# Side-chain replacements in a minibinder for methylmalonyl-CoA epimerase

The target is a bacterial methylmalonyl-CoA epimerase.

Target sequence: MLKRINHIALVVPELDSAKRFWIDVMGLPLEQEEHVAEQRVDVAFMPLDGTNIELLKPTDGESGVAKYLDRRGPGMHHICFEVDDIDAALVELRNASVPLIDEEPRSGHDGKQYAFIHPKGTGGVLVELYQINP

Starting binder sequence: SEFIRALKAVVKEIEELLKQADEKDEVFKEIRKMFKKAVKPVEKFEEEIENGEVTEDEILDIFYIIDNYLLSIRDYLREELEARQ

A model of the two together, with the target as the first chain:
Amino acid sequence: MLKRINHIALVVPELDSAKRFWIDVMGLPLEQEEHVAEQRVDVAFMPLDGTNIELLKPTDGESGVAKYLDRRGPGMHHICFEVDDIDAALVELRNASVPLIDEEPRSGHDGKQYAFIHPKGTGGVLVELYQINP
Amino acid sequence: SEFIRALKAVVKEIEELLKQADEKDEVFKEIRKMFKKAVKPVEKFEEEIENGEVTEDEILDIFYIIDNYLLSIRDYLREELEARQ
């Protein structure tokens, strides 16, 4: 039960050069930049019609983003879809025998819920499900 | 593998920090729930690697996701423990 695309995350080695393309050339607004120390990334959020393009730049060489960048280079990392009922969505995916990374939703301390589908079940795309509304 | 060892090290660190957390505190109850959910994918990932059921690209994706969530839980737990000193 997909509602819309919440965000598309891109891994980049440098925010400034990526922002030149997306903001200066393509004309996206920059809504926010954030240093997310616990995830070892700097993030730029660029909205388009309620969907964010998110640029992820590693801030140190040990993070999962840094390892991704070293092995695969810059590019698309994951697509996040909003759902109304993440528990029901996960039940449907399990009934369809879709492999999951998360069998149950994760929660942040903000109460929002998310889960990742295993990339072998999507043809190699890392897909995130996200429930904004309880 | 190096990925599983790294994840298990963070799991152990969180377990040690939780020994300091008051079990009746509602925030620590929430953190324990988050942690319990975060450990299940680690176990499944270990099994997939042992069985040869994941490609090299899949290992990078799964490690990124699990590692980020565990680190977020650890840092949240550290902040809440410090706030109660």

All structures and binding effects described here are computed predictions, and none has been tested by experiment.

## 1. Positions 58 and 61

The binder receives arginine in place of Glu58 and proline in place of Asp61, and the prediction is a large loss in affinity. In the starting binder, Glu58 rests against the target's Pro119 and Lys120, while Asp61 forms a salt bridge with target Arg72 and touches Leu126. The mutant cannot be placed reliably. Proline lacks a backbone amide hydrogen and may disrupt helix 3, though the charge reversal could also contribute. The starting design remains the parent sequence.

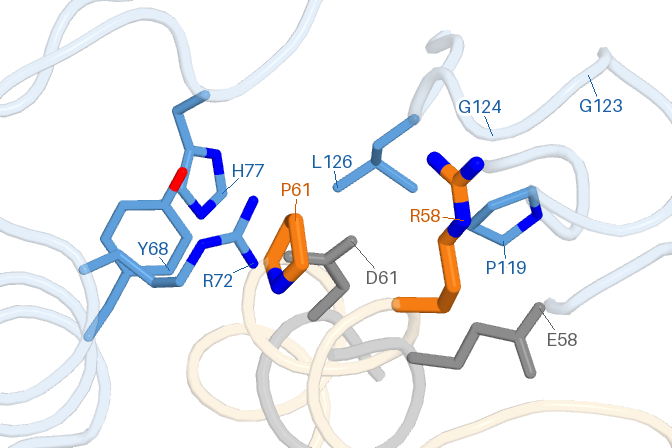
Arginine in place of Glu58 and proline in place of Asp61, with old side chains gray, new ones orange, and target residues including Arg72, Pro119 and Leu126 blue. Each close-up shows one of several predicted models, with close polar atoms joined by dashes; the description keeps to bonds found in a majority of the models.

## 2. Position 65

Computationally, the binder with leucine in place of Ile65 binds less well than the parent sequence. Ile65, in helix 3, lies against the target's Ile101, Phe116 and Leu126, and its backbone hydrogen-bonds to Arg106. The mutant yields no dependable bound structure. Since the side chains are isomers, the site may be sensitive to where their bulk falls. Leucine is dropped.

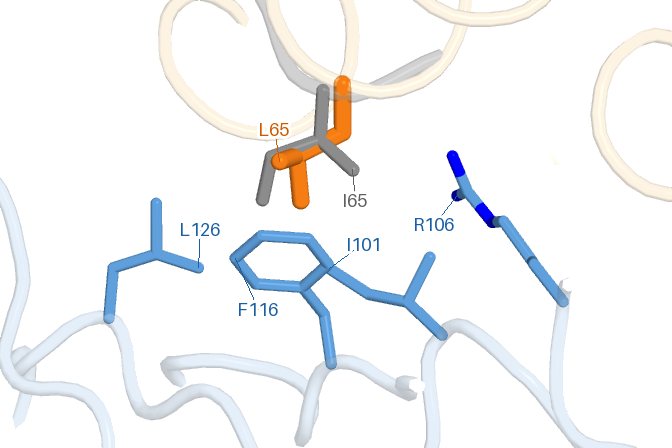
Leucine in place of Ile65, beside target Ile101, Arg106, Phe116 and Leu126.

## 3. Position 44

With phenylalanine in place of Lys44, the modeled interaction weakens. From helix 2, the lysine hydrogen-bonds to the backbone of target Leu100 and pairs with Glu103. A phenyl ring can do neither, which plausibly explains the loss, although the mutant's position on the target is uncertain. Lys44 stays.

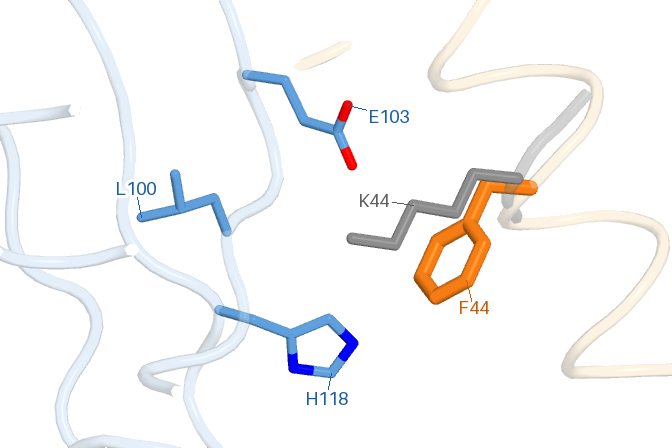
Phenylalanine in place of Lys44, near target Leu100, Glu103 and His118.

## 4. Position 71

Phenylalanine in place of Leu71 is predicted to benefit binding. The leucine, in helix 3, contacts target Arg40, whereas the ring reaches Glu38 as well. Its flat face may suit these long side chains. Elsewhere, binder Glu58 and Asp67 gain salt bridges to target Lys120 and Arg40, respectively, and binder Arg74 no longer sits near the like charge of Arg40. Binder Asp57 loses a backbone hydrogen bond. This mutant becomes the parent sequence.

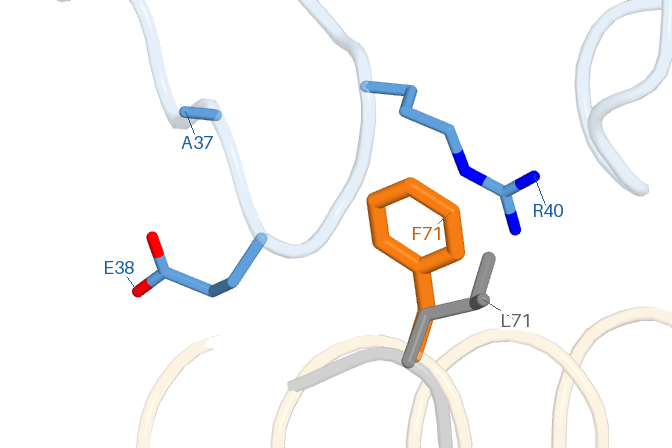
Phenylalanine in place of Leu71, with target Ala37, Glu38 and Arg40.

## 5. Position 48

My read on aspartate in place of Glu48 is a large predicted loss in affinity. Glu48, in helix 2, hydrogen-bonds to target His118, and no trustworthy complex emerges for the mutant. Aspartate keeps the charge but is one methylene shorter, so reach is the likely problem. Glu48 is retained.

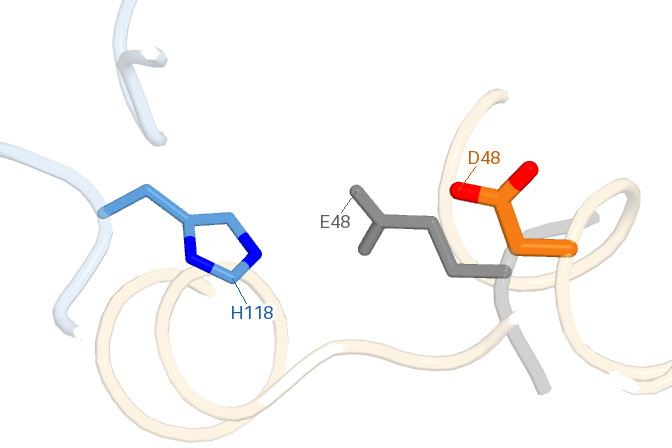
Aspartate in place of Glu48, overlaid on the parent's pose beside target His118.

## 6. Positions 62 and 64

With lysine in place of Ile62 and glutamate in place of Tyr64, computed binding compares unfavorably with the parent sequence. Both sit in helix 3. Lys62 keeps the contact with target Ile101 but loses His118. Glu64 still meets target Gly64, Val65 and His77, adding a hydrogen bond to His77, but loses Leu126. Burying charges among nonpolar groups may cost more than that bond returns, though neither replacement can be singled out. Both are discarded.

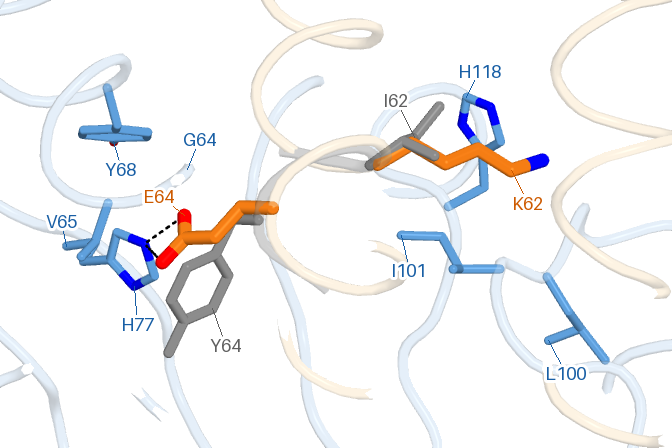
Lysine in place of Ile62 and glutamate in place of Tyr64, near target Val65, His77, Ile101 and His118.

## 7. Position 57

Once glutamate is introduced in place of Asp57, the predicted interaction is essentially unaltered. Either acid at this helix 3 position lies against target Arg72 and forms a salt bridge with it, perhaps because the flexible arginine accommodates both lengths. The parent sequence keeps Asp57.

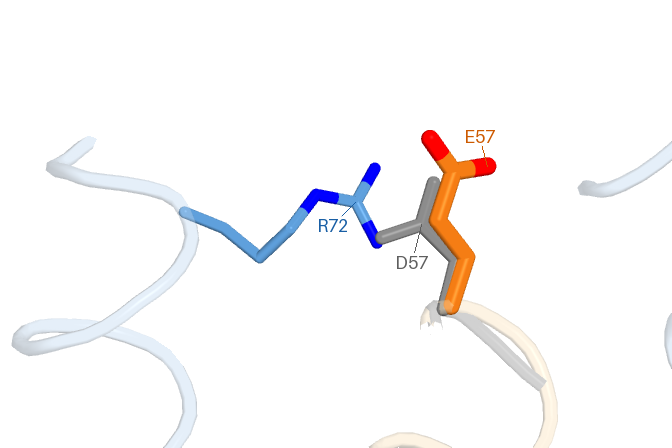
Glutamate in place of Asp57, next to target Arg72.

## 8. Positions 64 and 67

Tryptophan in place of Tyr64, together with glutamate in place of Asp67, is detrimental to modeled binding. The larger ring gives up target Leu126, reaches Val41 and Leu56, and hydrogen-bonds to the Gln39 backbone. One turn along helix 3, Glu67 exchanges the salt bridge to target Arg40 for contact with Ser63 and a hydrogen bond to the Gly64 backbone. The lost bridge may outweigh these additions, but this pair alone cannot show that. Neither replacement is kept.

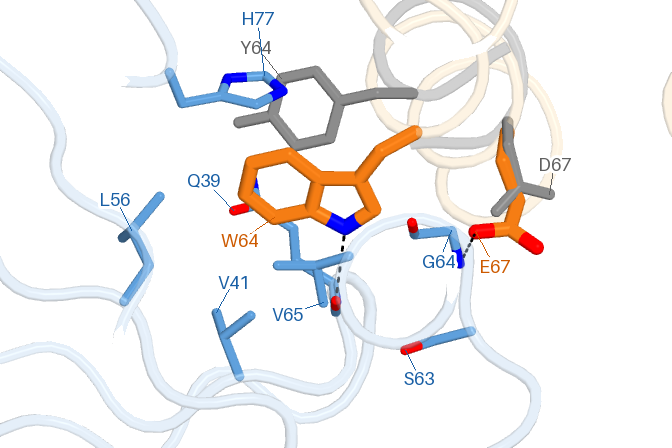
Tryptophan in place of Tyr64 and glutamate in place of Asp67, among target Gln39, Val41, Leu56, Ser63 and Gly64.

## 9. Positions 3 and 67

For leucine in place of Phe3 and histidine in place of Asp67, the expected result is lower affinity. Phe3, in helix 1, leans on target Lys67, which leucine only grazes. His67 touches target Ser63 and lacks the bridge to Arg40. Binder Glu2 also loses its salt bridges to target Lys67 and Arg71. Either replacement could be responsible, and the parent sequence stands.

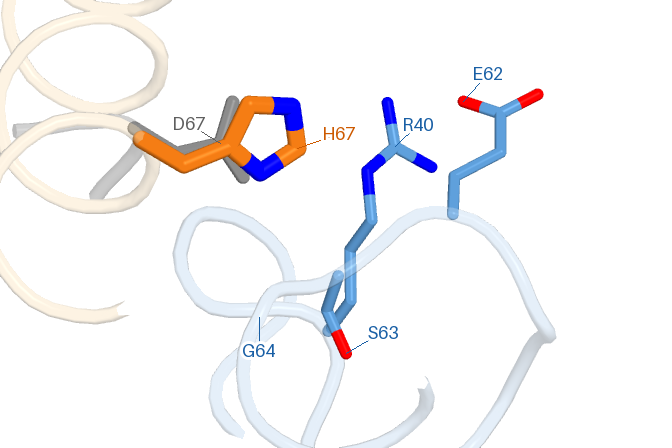
Histidine in place of Asp67, with target Arg40, Glu62, Ser63 and Gly64.

## 10. Position 67

Computationally, the binder with leucine in place of Asp67 binds far less well than the parent sequence. Leucine is branched like aspartate but has no charge to pair with target Arg40. That suggests the salt bridge matters, though the mutant's placement is too uncertain to inspect. Asp67 stays.

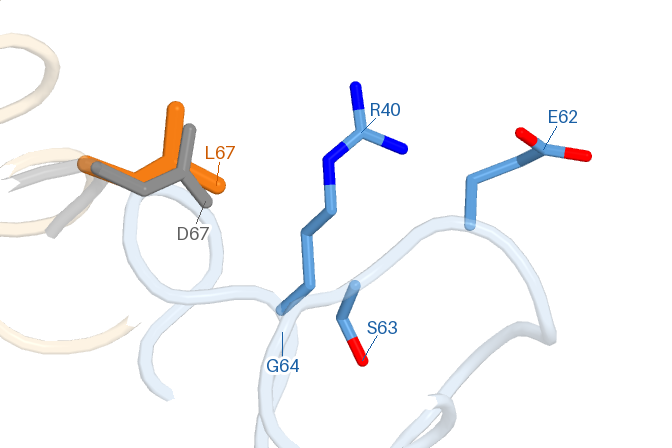
Leucine in place of Asp67, near target Arg40, Ser63 and Gly64.

## 11. Position 67

With glutamate alone in place of Asp67, the predicted interaction weakens sharply. There is no reliable bound structure, but glutamate also failed to keep the bridge to target Arg40 in mutant 8. The site appears to need the acid at aspartate's particular length. The contacts do not explain why the earlier double mutant suffers less. Glutamate is dropped.

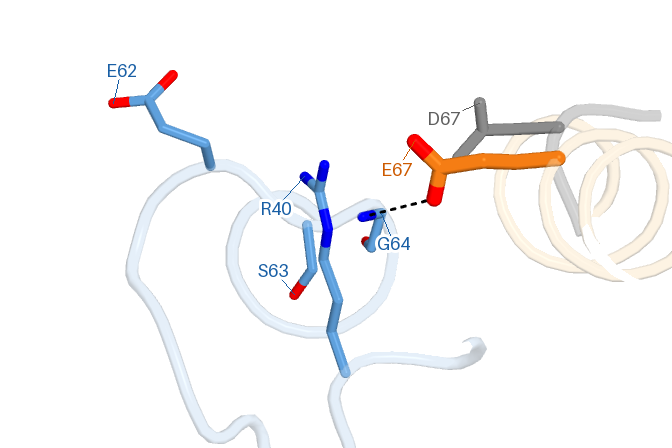
Glutamate in place of Asp67, near target Arg40, Ser63 and Gly64.

## 12. Positions 58 and 72

Lysine in place of Glu58, combined with asparagine in place of Ser72, is predicted to harm binding. Both lie in helix 3. Lys58 still touches target Pro119 and Lys120, but like charges now replace a salt bridge. Asn72 preserves serine's contact with target Glu38 and adds a hydrogen bond to its backbone. The charge reversal is a plausible cause, although it is not tested alone. Neither replacement is carried forward.

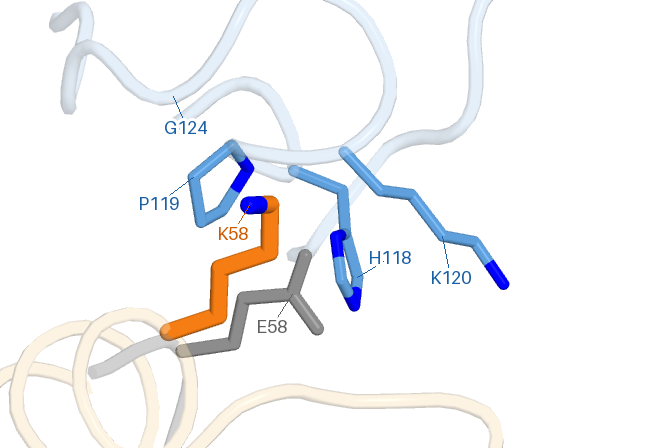
Lysine in place of Glu58, beside target His118, Pro119 and Lys120.

## 13. Position 65

My read on alanine in place of Ile65 is a large predicted gain in affinity. Alanine keeps contact with target Ile101 and Phe116, gives up Leu126, and restores the backbone hydrogen bond to Arg106 seen in the starting binder. Neighboring binder Tyr64 now reaches target His78 and Phe116. A small, helix-favoring residue may let helix 3 settle more closely than isoleucine or leucine allows. This mutant, which retains Phe71, becomes the parent sequence.

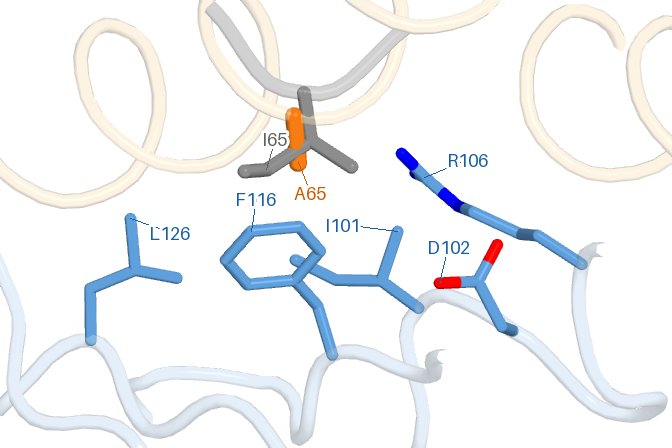
Alanine in place of Ile65, with target Ile101, Arg106, Phe116 and Leu126.

## 14. Positions 34 and 61

With glutamate in place of Met34 and leucine in place of Asp61, computed binding compares favorably with the parent sequence. Met34, in helix 2, scarcely reaches target Ser107, whereas Glu34 contacts Arg106 and Ser107 and hydrogen-bonds to the latter's backbone. Leu61 surrenders the salt bridge to target Arg72 but adds Tyr68, His77 and Pro119 to the existing Leu126 contact, surroundings that seem suited to a nonpolar side chain. The credit cannot be divided, and both replacements enter the parent sequence.

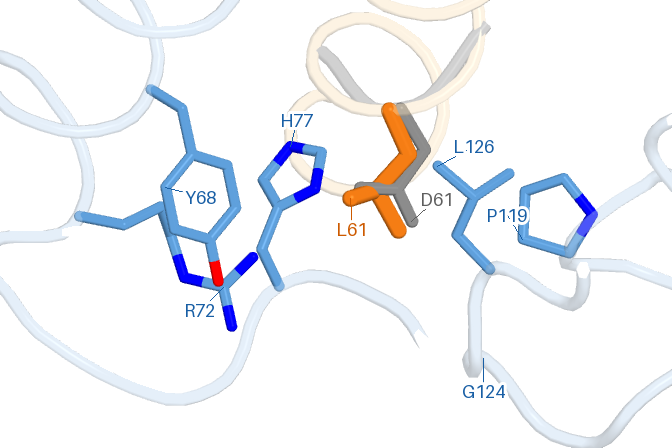
Leucine in place of Asp61, among target Tyr68, Arg72, His77, Pro119 and Leu126.

## 15. Position 64

With tryptophan alone in place of Tyr64, the modeled interaction stays about as strong. Both rings meet target Gly64, Val65, His77, His78, Phe116 and Leu126, so the site seems to accept either aromatic. This points toward Glu67 as the liability in mutant 8, although the parent sequence has since changed. Tyr64 is retained.

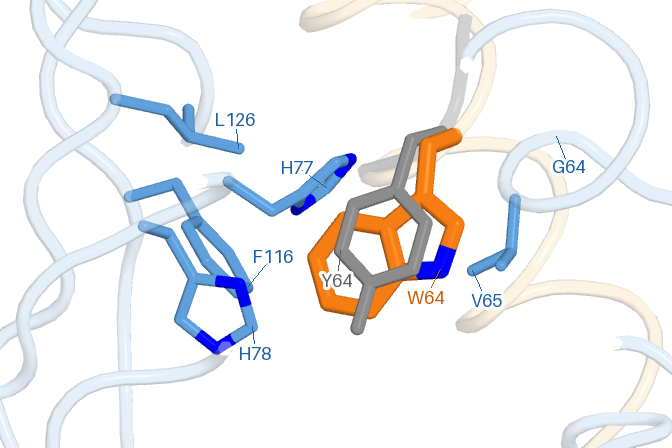
Tryptophan in place of Tyr64, with target Val65, His77, His78 and Phe116.

## 16. Position 61

Isoleucine in place of Leu61 is detrimental to predicted binding. It keeps target Pro119 and Leu126 but loses Tyr68 and His77. Isoleucine branches closer to the backbone and probably fills the far side of this site less well, so hydrophobicity alone seems insufficient. Leu61 stays.

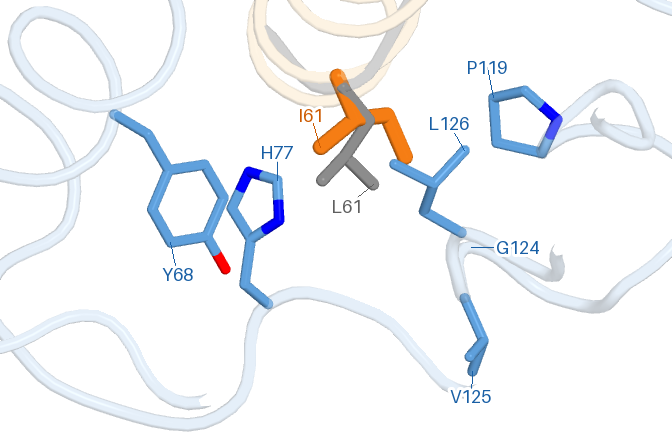
Isoleucine in place of Leu61, near target Tyr68, His77, Pro119 and Leu126.

## 17. Positions 65 and 75

For tyrosine in place of Ala65 and glutamate in place of Asp75, the prediction is a loss in affinity. Tyr65 adds packing against target Asp102 and Arg106 and a hydrogen bond to Asp102, but the backbone bond to Arg106 disappears, and binder Tyr64 loses target Phe116. Further along helix 3, Glu75 fails to hold aspartate's contact with target Glu38. Bulk at position 65 may be displacing its neighbors. Neither replacement is kept.

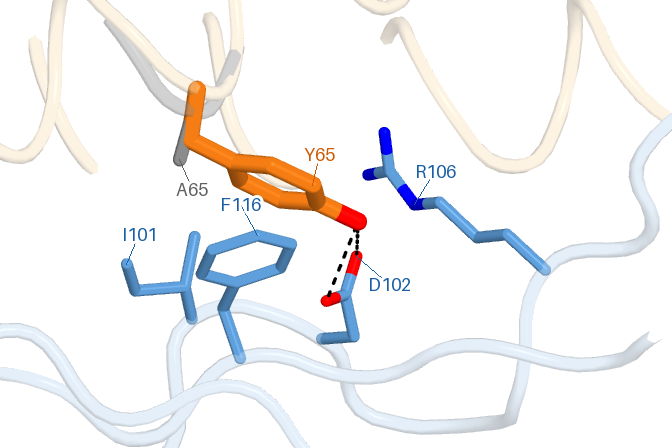
Tyrosine in place of Ala65, beside target Ile101, Asp102, Arg106 and Phe116.

## 18. Position 75

Computationally, the binder with only glutamate in place of Asp75 binds comparably to the parent sequence. Here either acid touches target Glu38, and binder Phe71 regains contact with it too. This tolerance makes Tyr65 the likelier cause of the previous loss. Asp75 is retained.

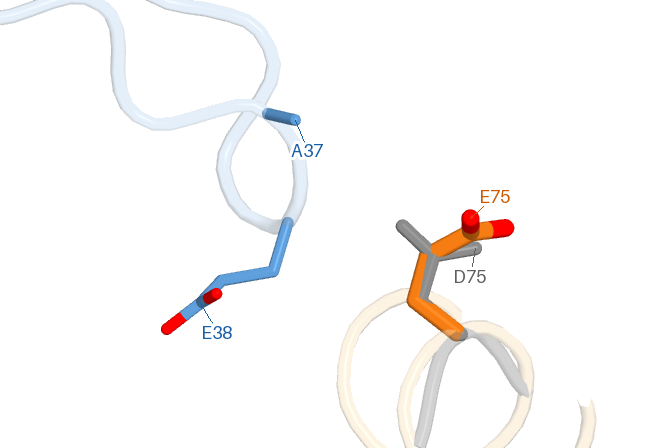
Glutamate in place of Asp75, next to target Ala37 and Glu38.

## The resulting design and the target's preferences

The best design overall is mutant 14, which is predicted to bind far better than the starting binder. It carries glutamate in place of Met34, leucine in place of Asp61, alanine in place of Ile65 and phenylalanine in place of Leu71.

Final binder sequence: SEFIRALKAVVKEIEELLKQADEKDEVFKEIRKEFKKAVKPVEKFEEEIENGEVTEDEILLIFYAIDNYLFSIRDYLREELEARQ

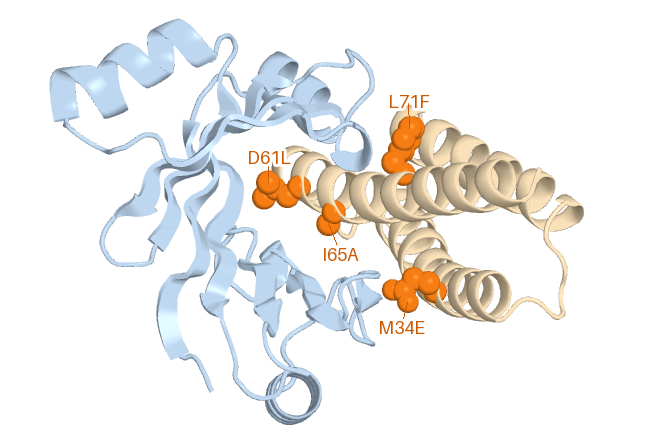
The whole final complex, with the target pale blue, the binder pale orange, and side chains that differ from the start as orange spheres.

The predictions favor a closely fitted, largely nonpolar face on binder helix 3. Leu61 fits among target Tyr68, His77, Pro119 and Leu126, while binder Ile62 covers target Ile101 and His118. Position 64 takes tyrosine or tryptophan, position 65 does best with a small alanine, and position 71 favors phenylalanine against target Arg40.

Around that face, the models favor well-placed polar groups: binder Lys44 at the backbone of target Leu100, Glu48 at target His118, Glu58 at target Lys120 and Asp67 at target Arg40. Binder Glu34 may help at target Ser107, though it is never tested alone. Positions 57 and 75 accept either acid.

The predictions argue against shortening Glu48, lengthening or neutralizing Asp67, making position 44 aromatic, using isoleucine at 61, or adding bulk at 65. On the weaker evidence of paired replacements, they also disfavor proline within helix 3, positive charge at 58, and charged side chains at 62 and 64.